Reading a minibinder's interface with NrdI, substitution by substitution

The surface covered by this binder was a stretch of helix and several neighbouring loops on NrdI, the class Ib ribonucleoside-diphosphate reductase assembly flavoprotein from Bacillota. It mixed tyrosine rings, a small valine and threonine patch, and scattered acidic side chains. Nothing was tested at the bench: the structures and all effects on binding were computed predictions.

Target sequence: MIKRRDENMLVVFYSETGNVATFVEKTGLETFEVVTGDETIDQPFVVVTPTTGDGEAPYELTLFLDEHKDYIRGVAASGDLAWGDSYGAAARVIAEEYDVPVIHVFELEGTDEDVTTFVDAVKAL

Starting binder, 79 residues: MTEEEAVRMLDEINREAERVAADPSISPEDKVEILELAMKAYRVALREMDFSPENRARVIAQFHNISRLAWRFVKLARQ

Here is the predicted structure of the unmutated complex.
């Protein structure tokens, strides 16, 4: 699928179980995966993270974000209510740490409505 | 270094990382230092080697487990 490069908000993501990867692919926006945390980019982005069992973002994602503070424009998170996860907690942690808005919170890979809501929120940044 | 040699080296690093994490005689701060060195070794390997899909998935899974351990001890060492 060809992404629209002209609108150019990059979606940085970390995916542990495939849920976030599935979600961001559905957006049709340009994406960039953080795997080890030492990756570099030089453009603004929104970040999509899973929520760990502790309500935290993954460590390697926090390492990446610390090196890219000036580029972060917003955060979204996937959660899993079936496991008692604190729904959206990782997004609130990141939003507070880097002073950026929480733009969306969704369950698992998200619904089509979640995708539409996220894309609209990104455009409003 | 061949892919097989890299996998064997990373397997040994992973075993040492797990031993360190489980050793109560090692302070949280020292554990973090050792685990972050292990993470660096994984980063180099993933950047420099062309792993098969199966081995890449294995190596990334080991990295993520070491990262979770490191994060746990970062919190203990600094809070």
């Amino acid at each position: 699928m060809i992404k629209r490069r002209d609108e150019n908000m990059l979606v940085v993501f970390y995916s542990e179980t495939g849920n976030v990867a599935t979600f961001v692919e559905k957006t049709g926006l340009e994406t960039f995966e953080v795997v080890t945390g030492d990756e570099t980019i030089d453009q603004p982005f929104v970040v999509v993270t899973p929520t760990t069992g502790d309500g935290e973002a993954p460590y390697e994602l926090t390492l990446f974000l610390d090196e890219h503070k000036d580029y972060i424009r917003g955060v979204a998170a996937s959660g899993d209510l079936a496991w008692g996860d604190s729904y959206g907690a990782a997004a609130r942690v990141i939003a507070e740490e880097y002073d950026v808005p929480v733009i969306h919170v969704f369950e698992l890979e998200g619904t089509d409505e979640d995708v539409t809501t996220f894309v609209d929120a990104v455009k409003a940044l | 270094m061949t892919e097989e040699e890299a996998v064997r080296m990373l397997d040994e690093i992973n075993r040492e990382a797990e031993r360190v994490a489980a050793d109560p005689s090692i302070s949280p701060e020292d554990k973090v230092e050792i685990l972050e060195l292990a993470m660096k070794a994984y980063r180099v390997a993933l950047r420099e080697m062309d792993f098969s899909p199966e081995n890449r998935a294995r190596v990334i899974a080991q990295f993520h487990n070491i990262s979770r351990l490191a994060w746990r001890f970062v919190k203990l060492a600094r809070q």

The binder met the target with its second and third helices. Binder residues E36, M39, A70, W71 and V74 gathered around target Y59, while R43, I60, F63 and H64 covered the region of target Y14, V35 and T36. Binder S67 hydrogen-bonded to target E60, and R47, R68 and K75 paired with target D38, E16 and D54, respectively. Each variant was made from the running best and compared with it.

1. L46I left predicted affinity essentially unchanged. The leucine in binder helix 2 only grazed target T36, and isoleucine did the same. Moving the branch point of a side chain so marginal to the interface apparently mattered little, and the starting design remained the running best.

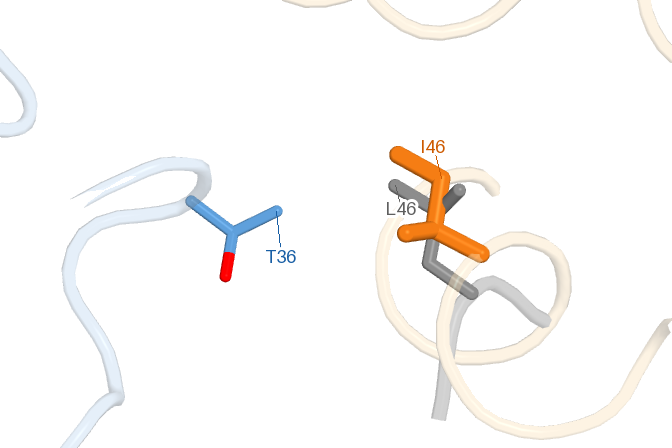
Binder L46I beside target T36, with the old side chain gray, the new one orange and target residues blue. Only one of the repeated predictions is pictured each time, with dashes for its possible hydrogen bonds; the description keeps to bonds found in a majority of the models.

2. F63M brought a large predicted loss. The phenylalanine in binder helix 3 had rested against target T36 and E60, whereas the methionine variant could not be placed reliably on the target. Methionine is hydrophobic too, but it is flexible and lacks a flat face, so the ring's shape may have been what mattered.

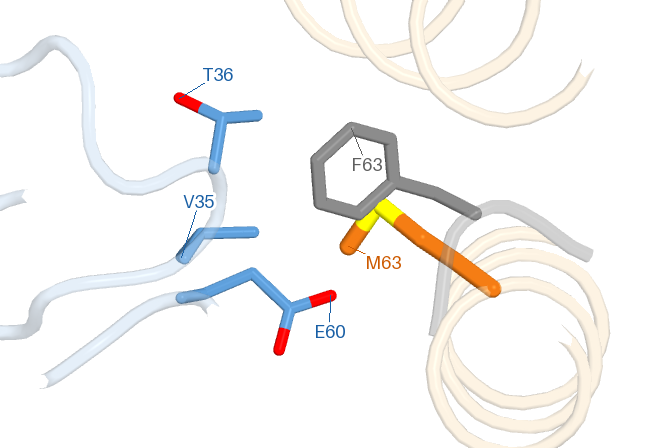
Binder F63M with target V35, T36 and E60.

3. With F63L, predicted affinity again fell sharply, and no dependable binding mode emerged. Leucine is shorter than phenylalanine and may have been unable to span target T36 and E60. Taken with the methionine result, this suggested that hydrophobicity alone was not enough, and F63 stayed.

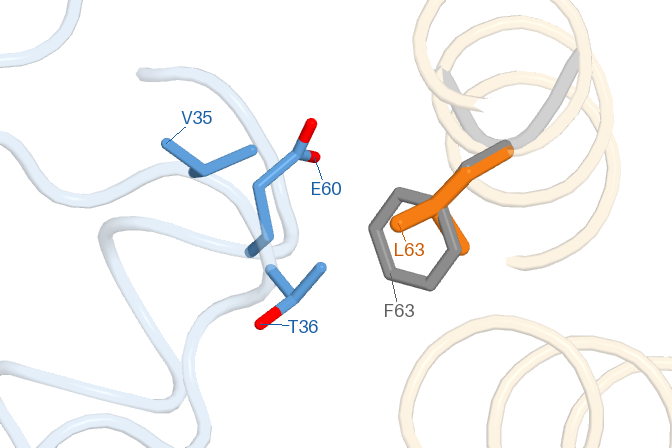
Binder F63L, overlaid on the earlier design's pose, near target V35, T36 and E60.

4. K75N was far inferior by the score. The lysine, near the end of binder helix 3, had formed a salt bridge with target D54. Asparagine is neutral and much shorter, so it could not supply that charge pairing. The variant's placement was uncertain, which made the missing bridge a likely explanation rather than an observed one.

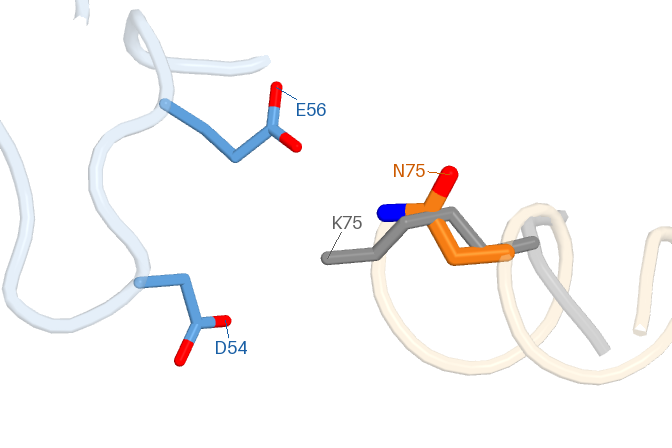
Binder K75N, superimposed on the earlier pose, with target D54 and E56.

5. W71I and V74W together lowered predicted affinity. Both original residues in binder helix 3 had leaned on target Y59, and the variant had no well-defined docking position. Shifting the big ring about one helical turn might have left a hollow at 71 or crowded 74, but the two effects could not be separated.

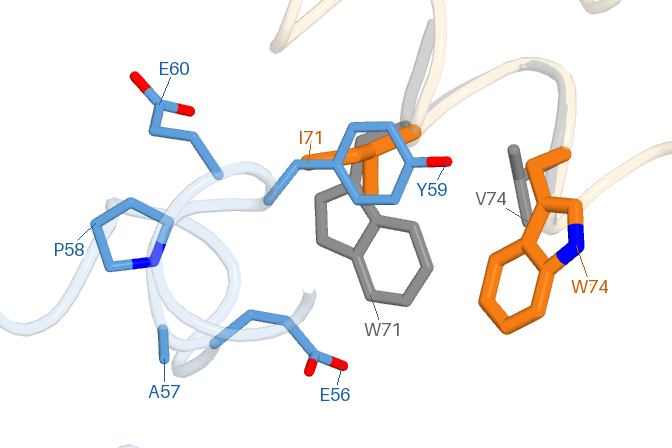
Binder W71I and V74W, laid over the earlier pose, beside target residues E56 through E60.

6. Combining E36V with F63L made the modelled interface deteriorate badly, leaving no trustworthy arrangement of the chains. Valine could not reproduce the hydrogen bond from binder E36, in helix 2, to target Y59. However, F63L had already caused a large loss alone, so this variant said little about position 36.

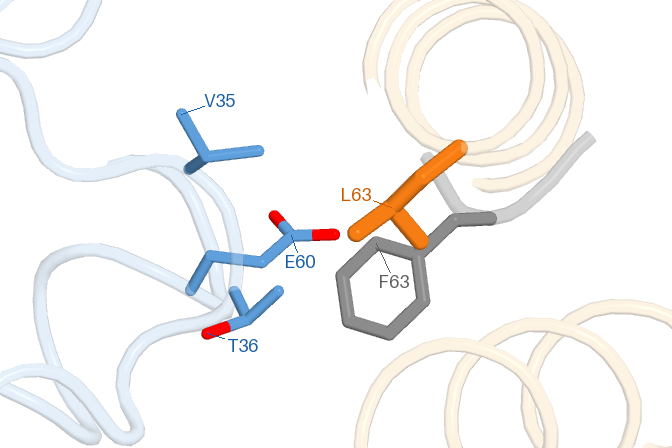
The binder's F63L substitution with target V35, T36 and E60.

7. R68N made no appreciable difference to predicted affinity. The arginine in binder helix 3 had formed a salt bridge with target E16, and asparagine kept no stable contact with the target. That bridge therefore seemed dispensable, in contrast to the result of placing asparagine at binder position 75. Salt bridges can differ greatly in value, partly because water competes for exposed charges.

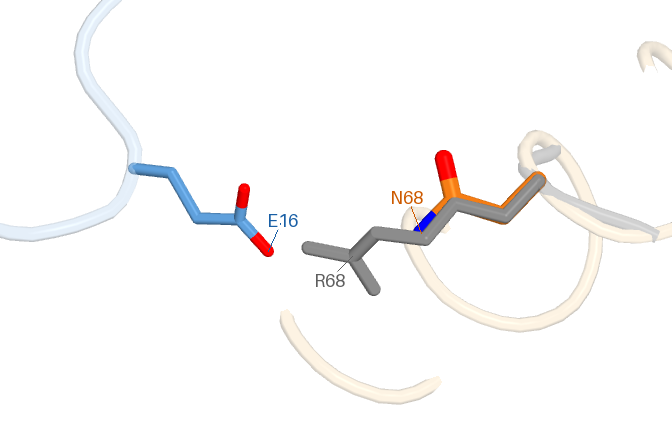
Binder R68N and target E16.

8. R68K also scored about level with the running best. Lysine retained the positive charge and the salt bridge to target E16. Since neither keeping nor removing the bridge had moved the prediction much, binder position 68 looked tolerant. The starting design, with its arginine, was still the running best.

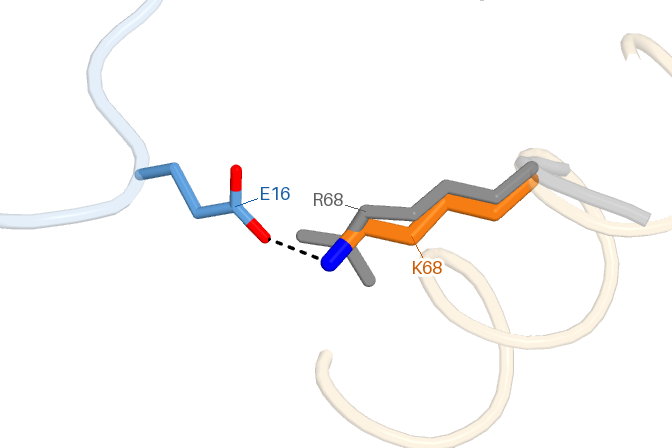
Binder R68K and target E16.

9. Predicted affinity was much lower with F63T and H64Q. Binder F63 had covered target T36 and E60, while H64 had packed against Y14 and hydrogen-bonded to Y14, E60 and the backbone of V35. The variant could not be docked with any certainty. Losing the phenylalanine ring could have been sufficient, given the earlier substitutions there, so glutamine's own effect remained unknown.

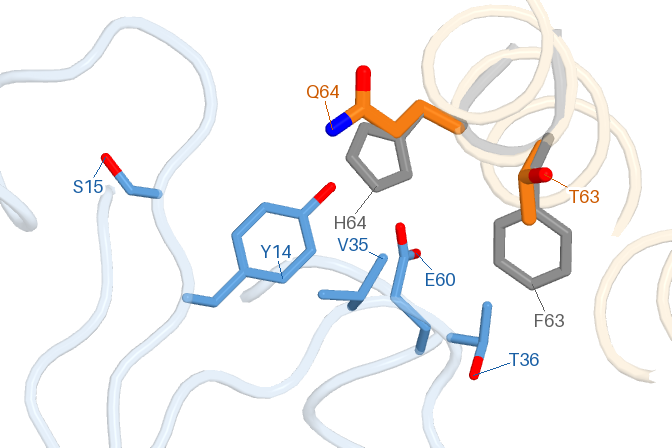
Binder F63T and H64Q, overlaid on the earlier pose, among target Y14, S15, V35, T36 and E60.

10. Q62E with A70V gave a predicted gain. Both sat in binder helix 3, where position 62 had no lasting target contact as either glutamine or glutamate. Position 70 lay against target Y59 before and after. Valine might have filled that space more fully, or the new glutamate might have acted indirectly, but the pair did not show which. Both were carried into the new running best.

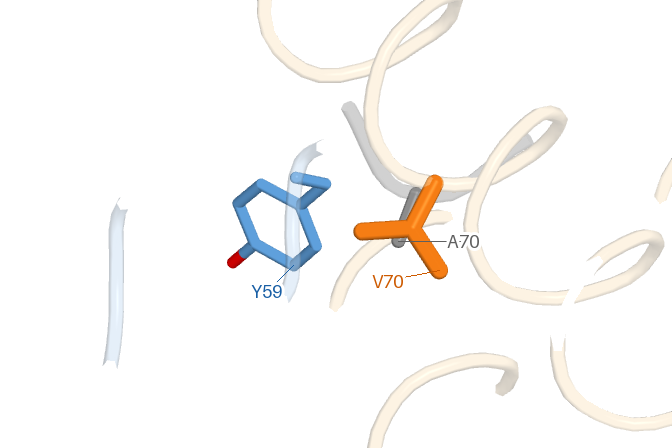
The binder's A70V substitution against target Y59.

11. The modelled interface deteriorated severely with E36W and S67T, and the binder's position became uncertain. Binder E36 had hydrogen-bonded to target Y59, and S67, in helix 3, to target E60. Tryptophan replaced a carboxylate with a bulky ring, while threonine kept the hydroxyl but added a branch that helices accommodate less readily. Either could have been responsible.

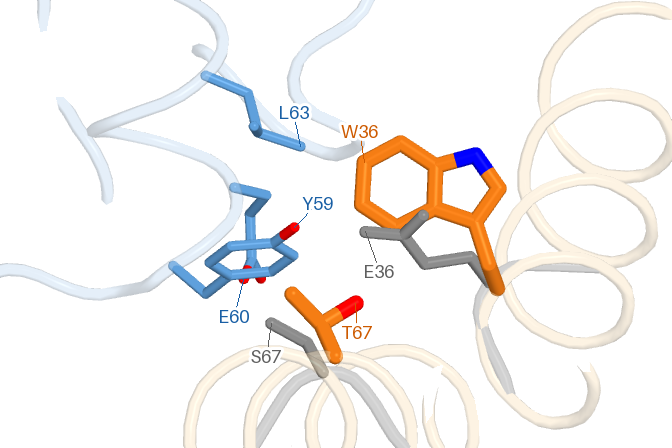
Binder E36W and S67T, superimposed on the earlier pose, near target Y59, E60 and L63.

12. M39F plus S67D produced a large predicted loss, with no reliable model of the complex. The methionine in binder helix 2 had nestled against target Y59, and a rigid ring might have fitted less easily. Aspartate replaced the serine that had hydrogen-bonded to target E60, potentially bringing like charges together. That repulsion was plausible but was not isolated.

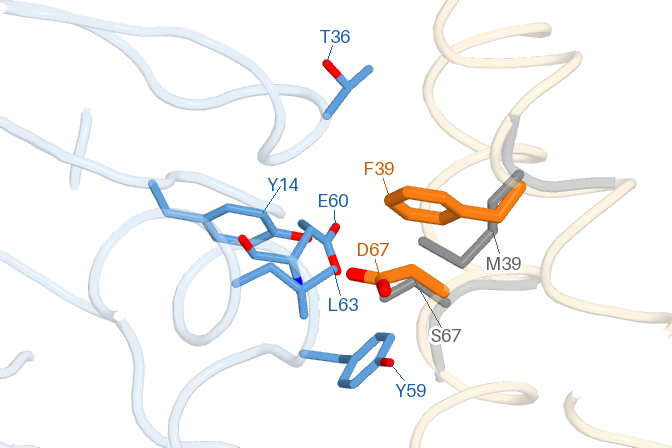
Binder M39F and S67D, laid over the earlier pose, with target Y14, T36, Y59, E60 and L63.

13. With R43Y and R47D, predicted affinity fell steeply. In binder helix 2, R43 had lain against target T36 and D38 and hydrogen-bonded to the T36 backbone, while R47 had formed a salt bridge with D38. No convincing placement was found for the variant. An aspartate facing D38 could have turned attraction into repulsion, though the tyrosine may also have fitted poorly.

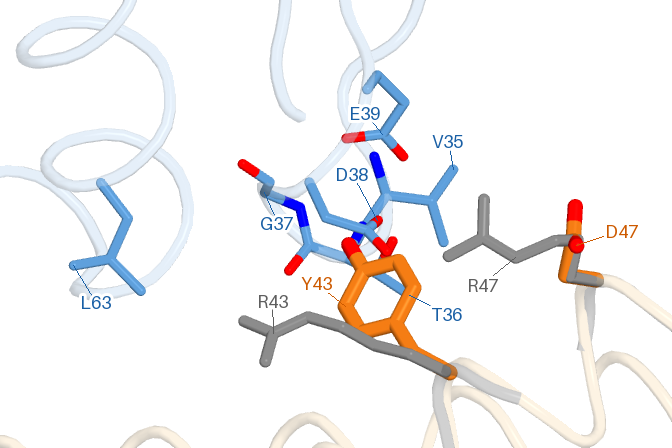
Binder R43Y and R47D, overlaid on the earlier pose, beside target residues V35 through E39 and L63.

14. M39W with R47M was inferior by the score. Tryptophan stayed against target Y59 and added a hydrogen bond to E60, while methionine traded the D38 salt bridge for packing against target T36 and D38. Elsewhere, binder L46 settled against target T36 and F63 against V35. However, binder E36 lost its hydrogen bond to Y59, H64 lost its bond to E60, and R43 no longer packed against D38. The new contacts apparently did not make up for those lost, and neither substitution was kept.

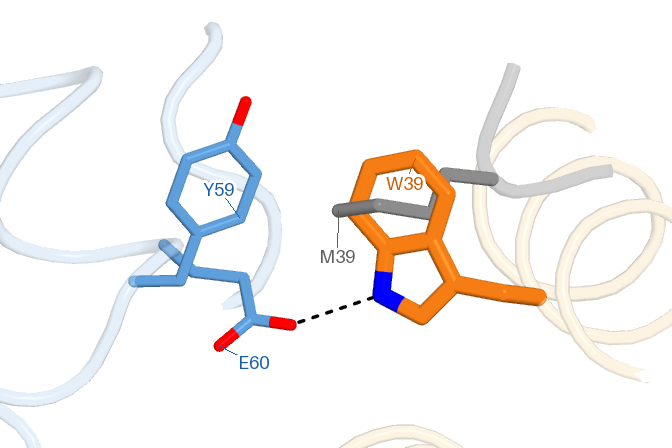
The binder's M39W substitution with target Y59 and E60.

15. H64R raised predicted affinity. Like histidine, arginine lay against target Y14 and hydrogen-bonded to it, but it gave up the bonds to E60 and the V35 backbone and reached the backbone of S15 instead. Its length may have allowed better geometry along this loop, and its positive charge may have suited the acidic surroundings. This variant became the running best.

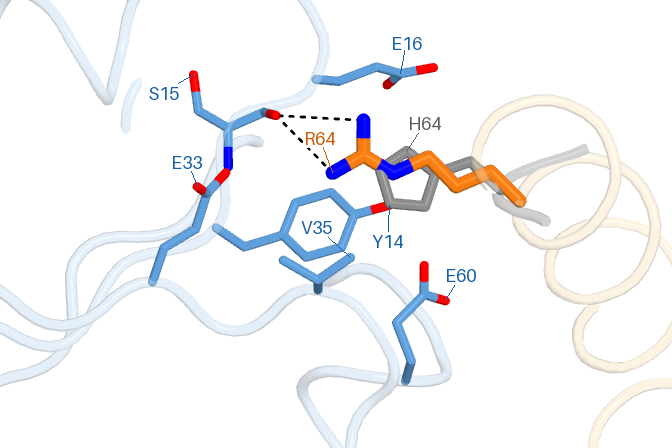
Binder H64R among target Y14, S15, E16, E33, V35 and E60.

16. Predicted affinity rose with R43A. Alanine still sat against target T36 and D38, although the arginine's hydrogen bond to the T36 backbone was gone. The contacts alone did not explain the gain. Possibly a small, helix-favoring residue fitted without the cost of confining a long, charged side chain. A43 joined the running best.

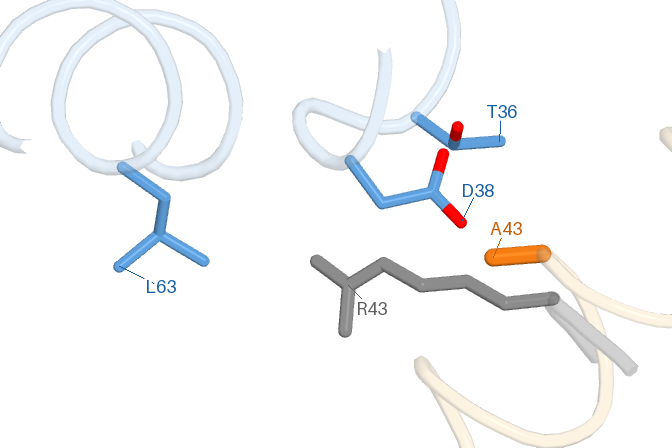
Binder R43A with target T36, D38 and L63.

17. R56Y resulted in a predicted loss. Arginine and tyrosine at this position in binder helix 3 both only brushed target V35, but in the variant binder I60 no longer packed against that valine. The ring seemed to have disturbed a neighbour's contact without adding a useful one, so R56 was retained.

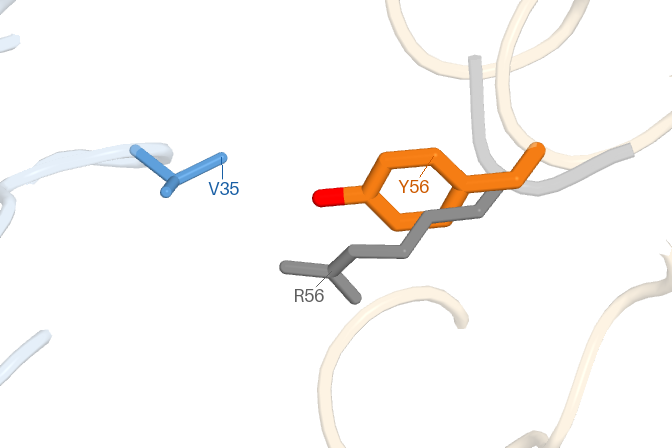
Binder R56Y near target V35.

18. R64E together with S67L sent predicted affinity far lower and left the binding mode unresolved. Binder R64 had engaged target Y14 and the S15 backbone, and S67 had hydrogen-bonded to target E60. Glutamate reversed the charge beside an acidic surface, and leucine put a larger, nonpolar group where the hydroxyl had been. Both were plausible liabilities, and neither was tested alone.

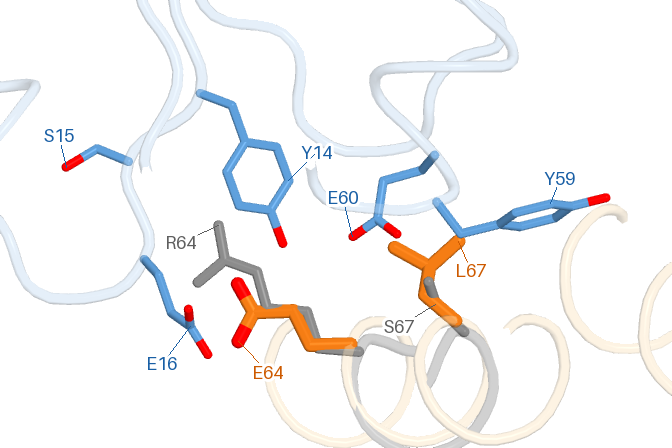
Binder R64E and S67L, superimposed on the earlier pose, with target Y14, S15, E16, Y59 and E60.

19. The reversion V70A left predicted affinity about where it was. Alanine still rested against target Y59, although binder W71 lost a hydrogen bond it had been making to the backbone of target A57. Valine thus seemed unnecessary in this background, which cautioned against crediting it alone for the gain in variant 10. The running best kept V70.

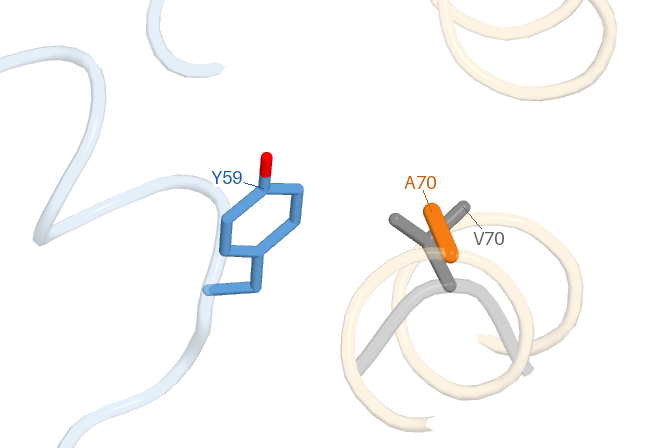
Binder V70A against target Y59.

The best design overall was variant 16, carrying R43A, Q62E, H64R and A70V. Its interface was modelled with confidence, and its predicted affinity was far higher than that of the starting design.

Final binder sequence: MTEEEAVRMLDEINREAERVAADPSISPEDKVEILELAMKAYAVALREMDFSPENRARVIAEFRNISRLVWRFVKLARQ

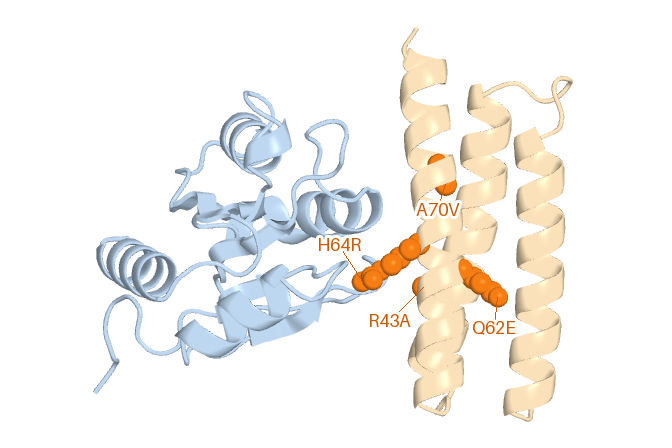
The whole final complex, with the target pale blue, the binder pale orange and side chains that differ from the start shown as orange spheres.

For this target, the predictions favored a binder that surrounded target Y59 with the nonpolar side chains M39, W71, V74 and a small residue at 70, while E36 supplied a hydrogen bond. They favored phenylalanine at binder position 63, over target T36 and E60, and lysine at 75, opposite target D54. Arginine was preferred to histidine at binder position 64, beside target Y14 and S15, and alanine to arginine at 43, against target T36 and D38. Binder positions 46 and 68 tolerated the substitutions tried.

The predictions also supported keeping binder S67 facing target E60 and R47 facing target D38, although these were only ever changed in pairs with other positions. The clearest things to avoid were replacing the F63 ring with an aliphatic side chain, exchanging K75 for a short neutral residue, and putting tyrosine at 56, which cost binder I60 its contact with target V35. With less certainty, the predictions argued against acidic residues at binder positions 47, 64 and 67, and against adding bulky rings around target Y59.